Student: The target is a LexA repressor DNA-binding domain-containing protein from a Deltaproteobacteria bacterium.

Target sequence: MKGSESTELKVLPPLTKRQAECLTYLFDYFSERRYYPTQREITRQMNLKTNSAATFLEPLYRKGYLKKEPGRSRNINLTTSALEKLRLMGKIKKG

Starting nanobody, numbered sequentially: QVQLVESGGGLVRPGGSLRLSCAASGSISIFYIMGWYRQAPGKQRELVARIKVDGSIKYADSVKGRFTISRDNAKNAVYLQMNSLKPEDTAVYYCNALDVNYGIKSYWGQGTQVTVSS

Here is the predicted structure of the unmutated complex.
Amino acid sequence: MKGSESTELKVLPPLTKRQAECLTYLFDYFSERRYYPTQREITRQMNLKTNSAATFLEPLYRKGYLKKEPGRSRNINLTTSALEKLRLMGKIKKG
Amino acid sequence: QVQLVESGGGLVRPGGSLRLSCAASGSISIFYIMGWYRQAPGKQRELVARIKVDGSIKYADSVKGRFTISRDNAKNAVYLQMNSLKPEDTAVYYCNALDVNYGIKSYWGQGTQVTVSS
């Protein structure tokens, strides 16, 4: 089943370079602020066009890197598999 | 379940010192980031200092040179030495820990009051 968050701890579908940059931004932002950026902030981080946070968020949801989490700010959270991808990319030191 | 237990707050005169401590309890992995945030009346909560598992540190500009953060990974504890305290440091100080081992989860302590006053 695709189009929803994945519970697998294994390999998810690959990200484009830009999608991986967005995932990294979400992680770094949350690690600093303890909440996720607004769609406007994501749009500005990824480019200046007014139409575009969904362009990056939709594939991240579909591929299992993000999940919707009611009651959390912006209704967004990284999945456990996203954290593993970030570790493989060297963005999180292993503990 | 993880609980953060803070200590070391209190009333102190300007120029004085306090040391805040925060220890985690419960079954836990080593936290990726531990840190201190503060909130003064009528203001938003702000980062004071945080320290990552690899030892990297960030301070708010307003506390650099006066505050020192450290952590003890074996105890899952974080500390804040606060020197040269000023009235504008008055706030509730909150311990925070970020776990990334089994999902991304942030934990907050209950807060401890620091009051710097004549």

Tutor: All structures here are computed, and every verdict on binding comes from a predicted score for the interface, not a measurement.

Student: The first step makes V100Q and S106E in the binder's CDR3. V100 rests on target F27 and hydrogen-bonds through its backbone to target R87, while S106 hydrogen-bonds to target R34. What happens?

Tutor: Predicted affinity decreases sharply, and no reliable complex emerges. Glutamine may suit F27's ring poorly, or glutamate may not fit where serine does.

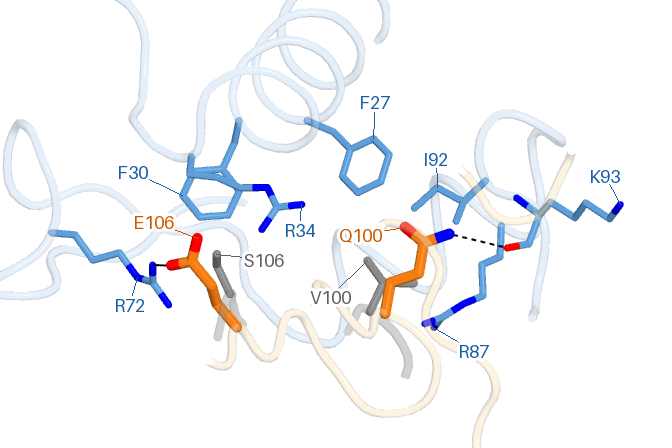
V100Q and S106E near target F27, R34 and R87, with old side chains gray, new ones orange and target residues blue. Throughout, dashed lines are the polar contacts of just the one model drawn; a bond that most other predictions lack is treated as absent in the text.

Student: Back on the starting design, what about Y32I and R50G? In CDR1, Y32 lies against target F27 and I92; in CDR2, R50 grazes target E32.

Tutor: The pair is predicted to bind worse. I32 keeps I92 but loses F27, G50 has no lasting contact, and S106 loses its bond to R34. Either the missing ring or the missing charge could be responsible.

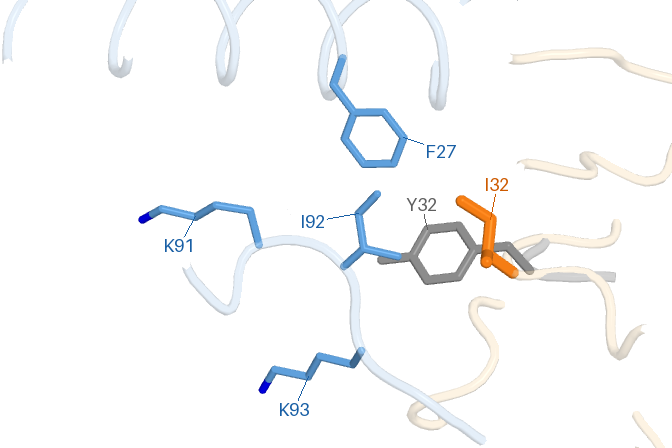
Y32I beside target F27 and I92.

Student: And L98F alone? This CDR3 leucine sits against target F30, S31 and R34.

Tutor: It is computed to be unfavorable. F98 keeps those partners and adds F27, but binder I104 loses F27 and binder D54 loses target K93. The ring probably displaces its neighbors.

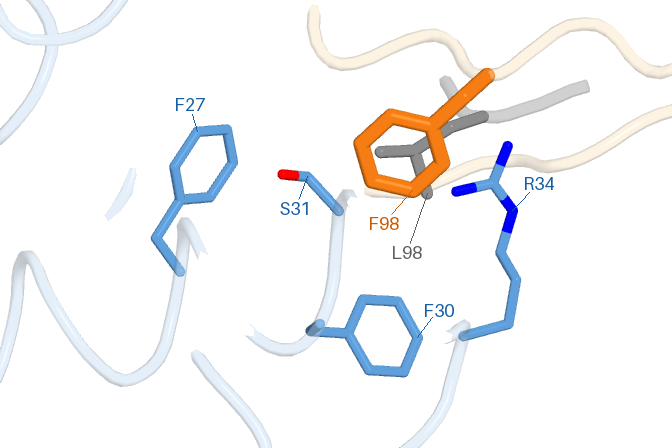
L98F among target F27, F30, S31 and R34.

Student: Next come F31L, Y32D, N101G and S106D. F31, in CDR1, has no stable contact, and N101, in CDR3, brushes R87. Y32 covers F27 and I92, and S106 bonds to R34.

Tutor: This set is far inferior by the score, with no dependable placement. Putting aspartate against a hydrophobic patch is a plausible cause, though it is not isolated.

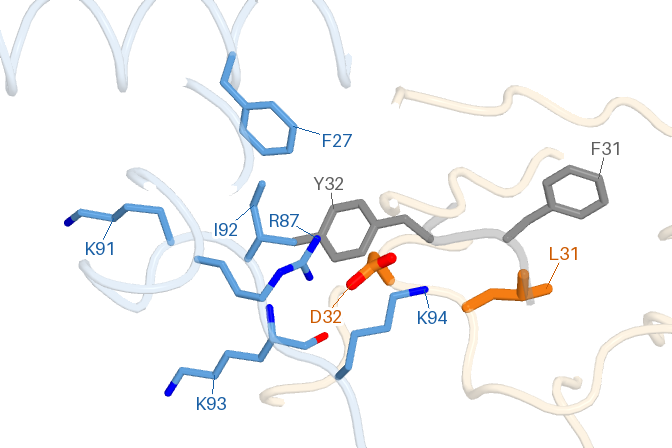
Y32D and F31L near target F27, I92 and K93.

Student: How about Y32A with I104S? Y32 meets F27 and I92, and I104, in CDR3, nestles against target F27, F30 and L78.

Tutor: They are predicted to be very harmful, leaving the binding arrangement uncertain. Both remove nonpolar bulk around F27, which likely leaves that surface poorly covered.

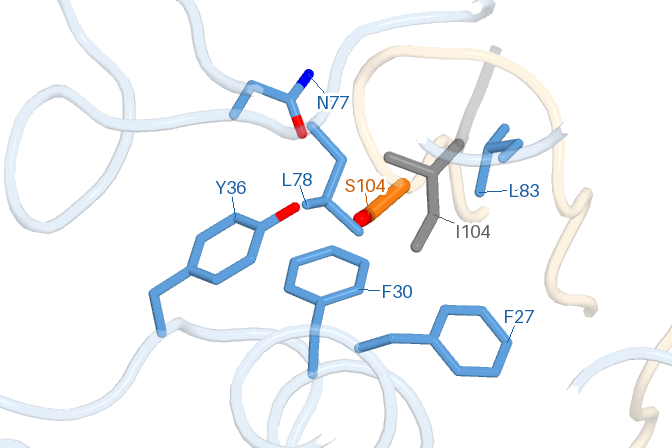
I104S laid onto the earlier design's pose, near target F27, F30 and L78.

Student: What does L98Y do, replacing the leucine against F30, S31 and R34?

Tutor: It is predicted to bind much worse, and the complex cannot be placed with confidence. As with phenylalanine, the ring may crowd the site, and the hydroxyl demands still more room and a polar partner.

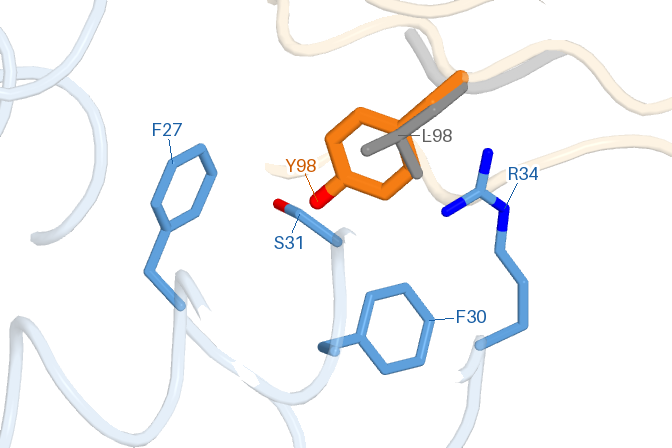
L98Y laid onto the earlier design's pose, near target F30, S31 and R34.

Student: Now I104T alone, where isoleucine touches F27, F30 and L78?

Tutor: Predicted affinity decreases. T104 keeps F30 and gains a hydrogen bond to target N77, but gives up F27 and L78. The polar bond apparently does not repay the lost hydrophobic packing.

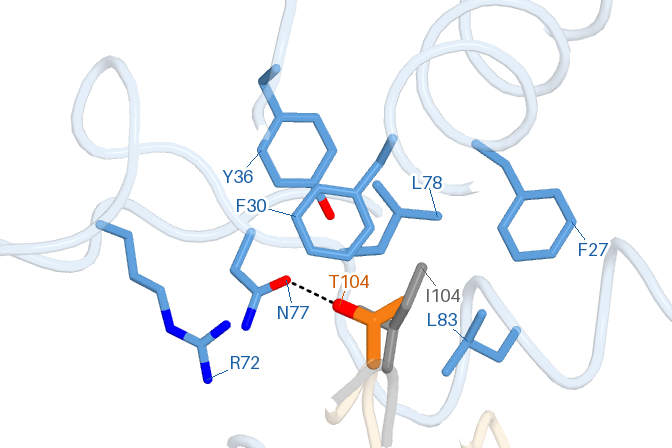
I104T among target F27, F30, N77 and L78.

Student: The next step combines M34L, V100T, N101G and S106A. M34, in CDR1, makes no steady contact. V100 meets F27 and R87, N101 skims R87, and S106 bonds to R34.

Tutor: The combination is computed to be unfavorable. T100 keeps the backbone bond to R87 and adds another hydrogen bond to it, but loses F27. A106 only brushes R34, and the other changes alter little. This may be another poor trade of packing for polarity, although the lost serine bond could also matter.

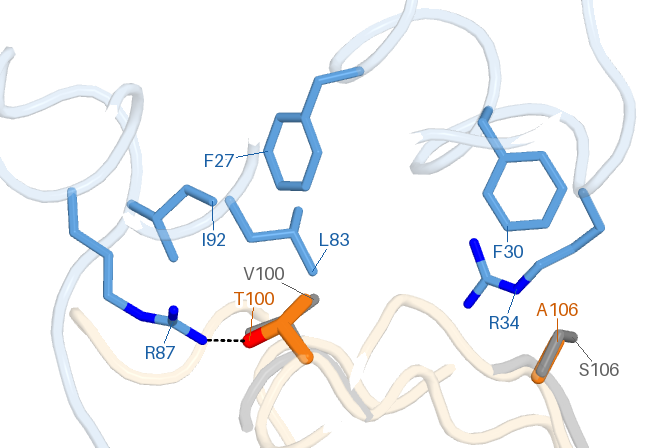
V100T and S106A near target F27, R34 and R87.

Student: What if Y32N accompanies L98F? The tyrosine packs with F27 and I92, the leucine with F30, S31 and R34.

Tutor: That variant is predicted to bind far worse, without a trustworthy pose. L98F alone costs less, so losing the tyrosine probably adds to the damage.

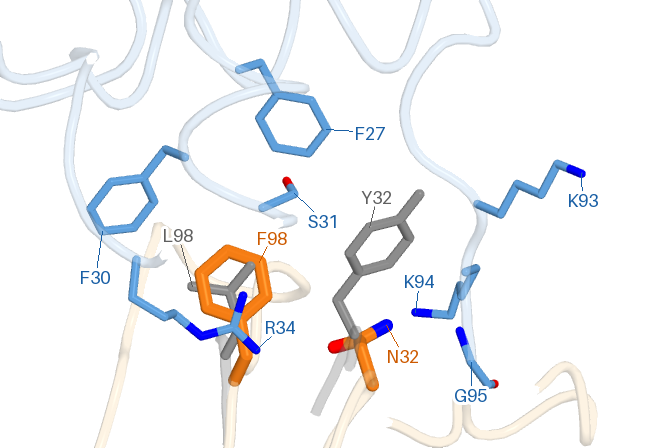
L98F and Y32N near target F27, F30, R34 and K93.

Student: Then Y32W, V100N, I104F and S106N? The original residues at 32, 100 and 104 all touch F27, and S106 bonds to R34.

Tutor: They are predicted to be severely harmful, and no convincing complex forms. Larger rings could overfill the space around F27, but the asparagines might equally be at fault.

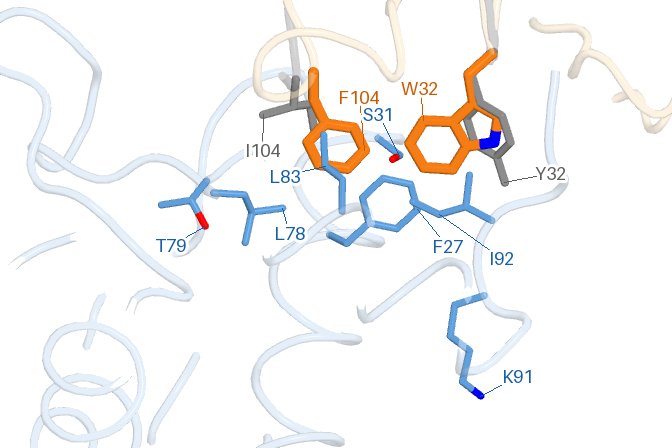
I104F and Y32W laid onto the earlier design's pose, near target F27, L78 and I92.

Student: And D54Y with L98W? D54, in CDR2, leans on K93, and L98 on F30, S31 and R34.

Tutor: Predicted affinity decreases greatly, with the pose unresolved. This fits the other aromatics at 98, though D54Y also removes a negative charge beside a lysine.

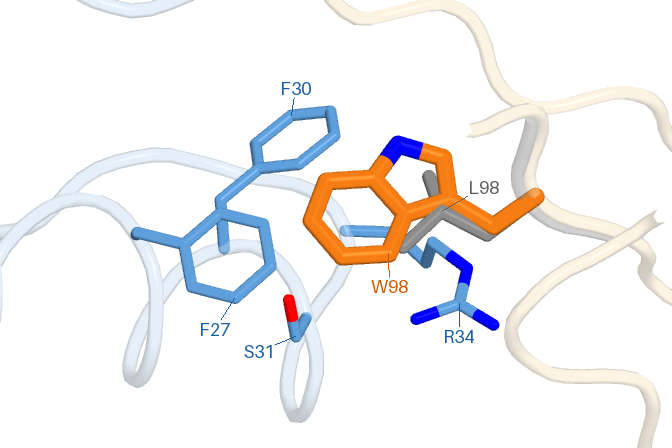
L98W laid onto the earlier design's pose, near target F30, S31 and R34.

Student: What about V100L alone, at the valine that meets F27 and R87?

Tutor: It is predicted to be harmless, with no clear gain. Leucine keeps F27 and the backbone bond and also reaches target L83 and I92, so there seems to be spare room. The starting design remains the running best.

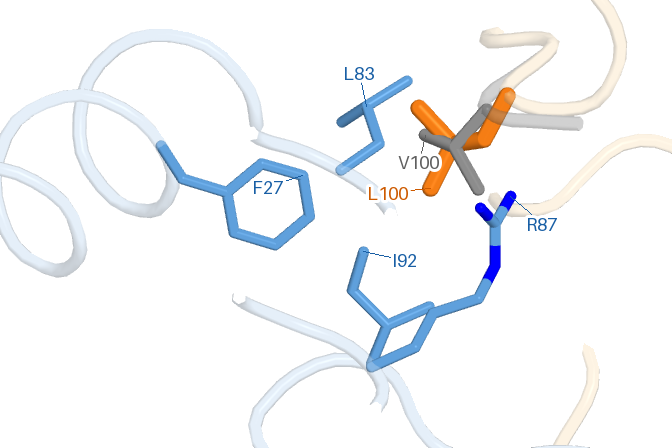
V100L among target F27, L83, R87 and I92.

Student: Next is K52R in CDR2, where the lysine has no persistent target contact.

Tutor: It is predicted to bind better and becomes the running best. R52 lies against K93, while binder K58 stops packing on target E32. Arginine's broad, flat end may add useful surface, but both R52 and K93 are positive, so the contacts explain the gain only partly.

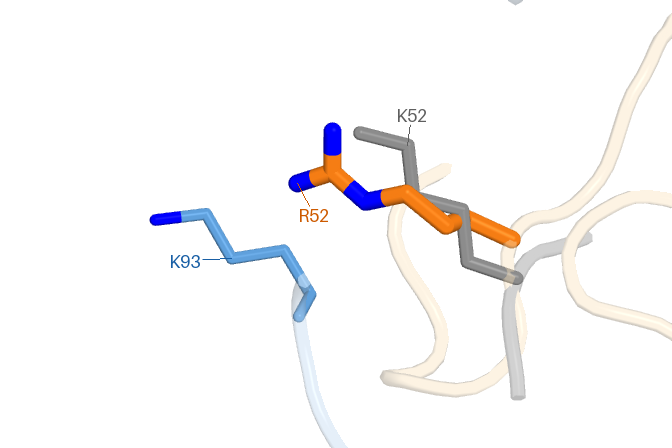
K52R beside target K93.

Student: With R52 in place, how does V100L fare? The valine still contacts F27 and R87.

Tutor: Predicted affinity is essentially unchanged, so the running best keeps valine. L100 retains both contacts and adds I92, but the extra reach again brings no evident benefit.

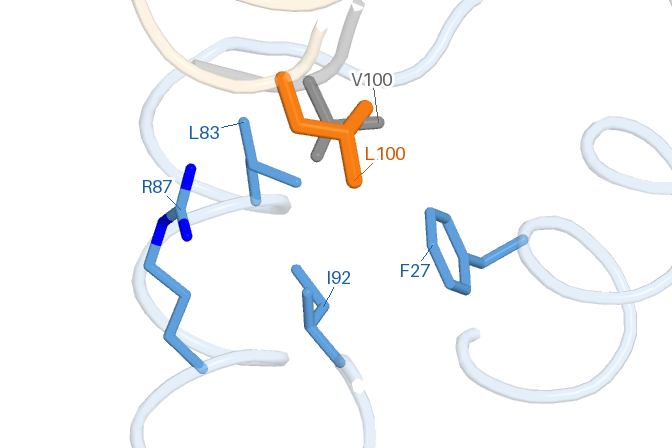
V100L near target F27, R87 and I92.

Student: Now I33S, M34L, V100L and I104V together. I33, in CDR1, touches target S31, and M34 has no steady partner. V100 meets F27 and R87; I104 meets F27, F30 and L78.

Tutor: This design is superior by the score, and all four changes join the running best. S33 hydrogen-bonds to R34, which L34 just brushes. L100 adds I92, and V104 sits on F30 and L83. Framework Y37 gains packing on target R33 and R34 and a hydrogen bond to R34, while L98 loses F30. Closer engagement of R34 may be the reason, but no single change can take the credit.

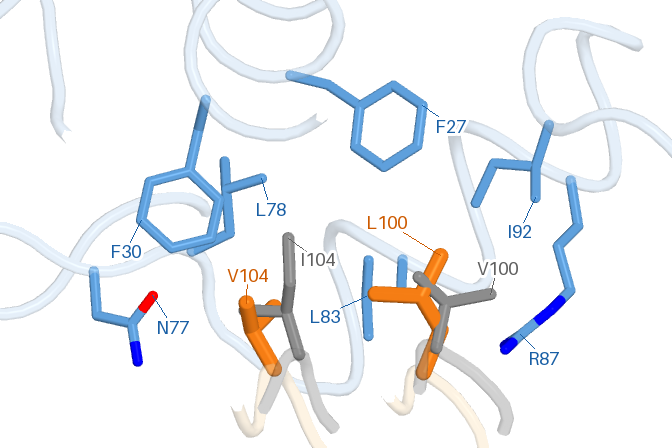
I104V and V100L near target F27, F30, L83 and I92.

Student: From there, what about S56N in CDR2 and Y102G in CDR3? Neither old residue has a steady target contact.

Tutor: The pair is predicted to be helpful, and both carry into the running best. N56 stays clear of the target, G102 grazes target T7 and T80, and the V104 backbone gains a hydrogen bond to N77. Glycine may let the loop settle closer, though its effect is not separated from that of N56.

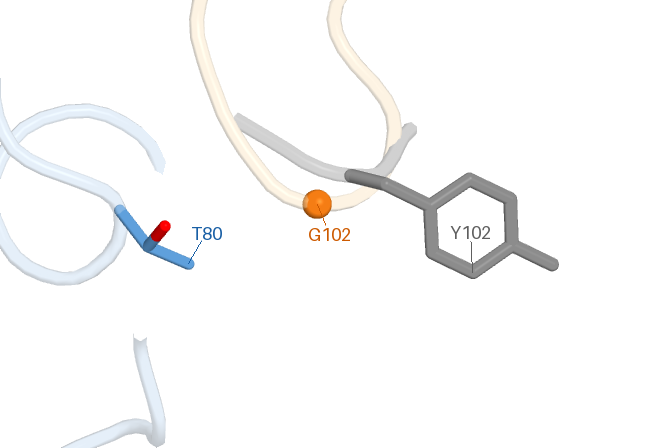
Y102G near target T80.

Student: Next are Y32L, D54E, L100V and S106G. Y32 now packs with F27, I92 and K93 and hydrogen-bonds to the K93 backbone. D54 touches K93, L100 meets F27, L83, I92 and R87, and S106 merely skims target R34 and R72.

Tutor: The set is computed to be strongly unfavorable and yields no credible pose. Valine is tolerated at 100 in earlier designs, so I suspect the loss of tyrosine's ring and hydroxyl, without ruling out the other changes.

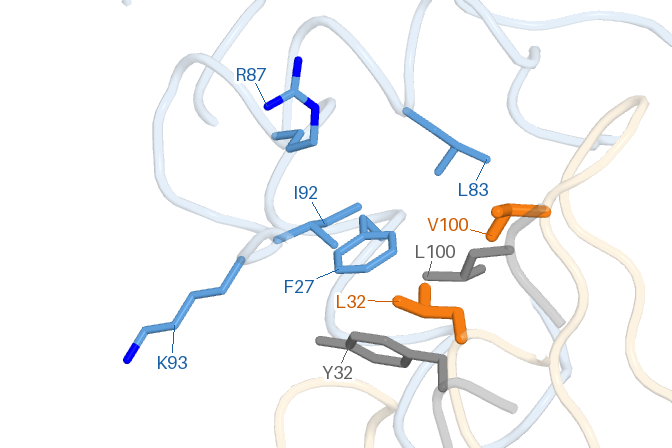
Y32L and L100V near target F27, I92 and K93.

Student: And Y32E, L100Q, G102L and S106R? Y32 and L100 share F27 and I92 and bond to K93 and R87 respectively. G102 brushes T7 and T80, and S106 brushes R34 and R72.

Tutor: The result is predicted to bind far worse, with no settled placement. Polar groups on the hydrophobic patch, bulk at 102 and an arginine near target arginines could each contribute.

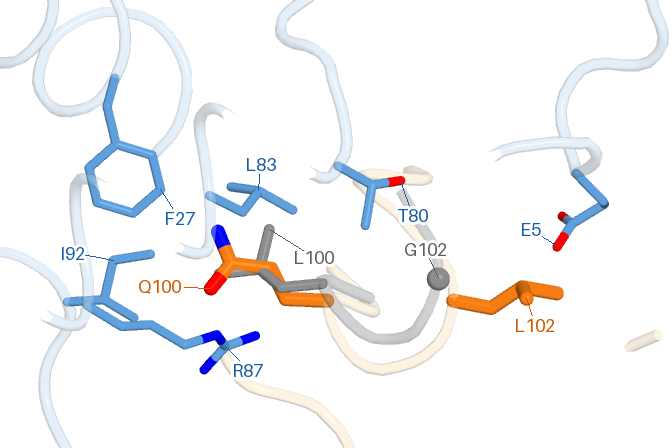
L100Q and G102L laid onto the earlier design's pose, near target F27, T80, L83 and I92.

Student: Which design is best overall?

Tutor: The one carrying I33S, M34L, K52R, S56N, V100L, Y102G and I104V. It is predicted to bind far better than the start, with a confidently modelled interface.

Final sequence: QVQLVESGGGLVRPGGSLRLSCAASGSISIFYSLGWYRQAPGKQRELVARIRVDGNIKYADSVKGRFTISRDNAKNAVYLQMNSLKPEDTAVYYCNALDLNGGVKSYWGQGTQVTVSS

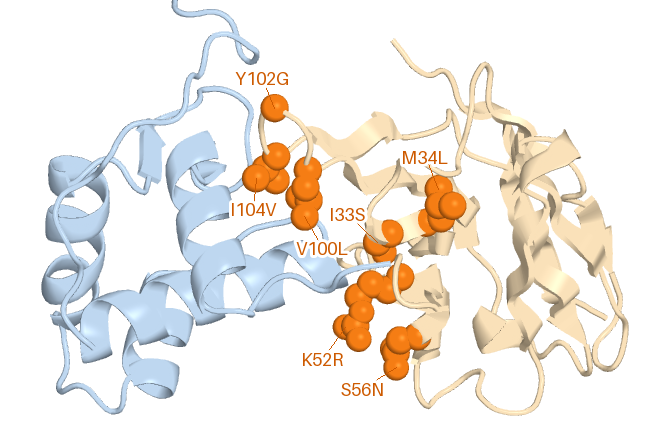
The whole final complex, with the target pale blue, the binder pale orange and side chains that differ from the start as orange spheres.

Student: So what does this target want from a binder?

Tutor: The predictions favor well-fitted nonpolar cover for target F27, F30, L78, L83 and I92. That means leucine at binder position 98, valine or leucine at 100, and isoleucine or valine at 104, with the backbone at 100 and 104 bonding to R87 and N77. They also favor tyrosine at 32, although its replacements always come with other changes.

Around that patch, the favored design holds target R34 with hydrogen bonds from binder S33, Y37 and N96 and packing from W108. Binder R50 and K58 form salt bridges with target E32, and R52 and D54 flank target K93. Glycine at 102 may help the loop fit.

The predictions argue against aromatic rings at 98 and against trading hydrophobic packing for polar groups at 104, and probably at 32 and 100 too, even when a new hydrogen bond is on offer.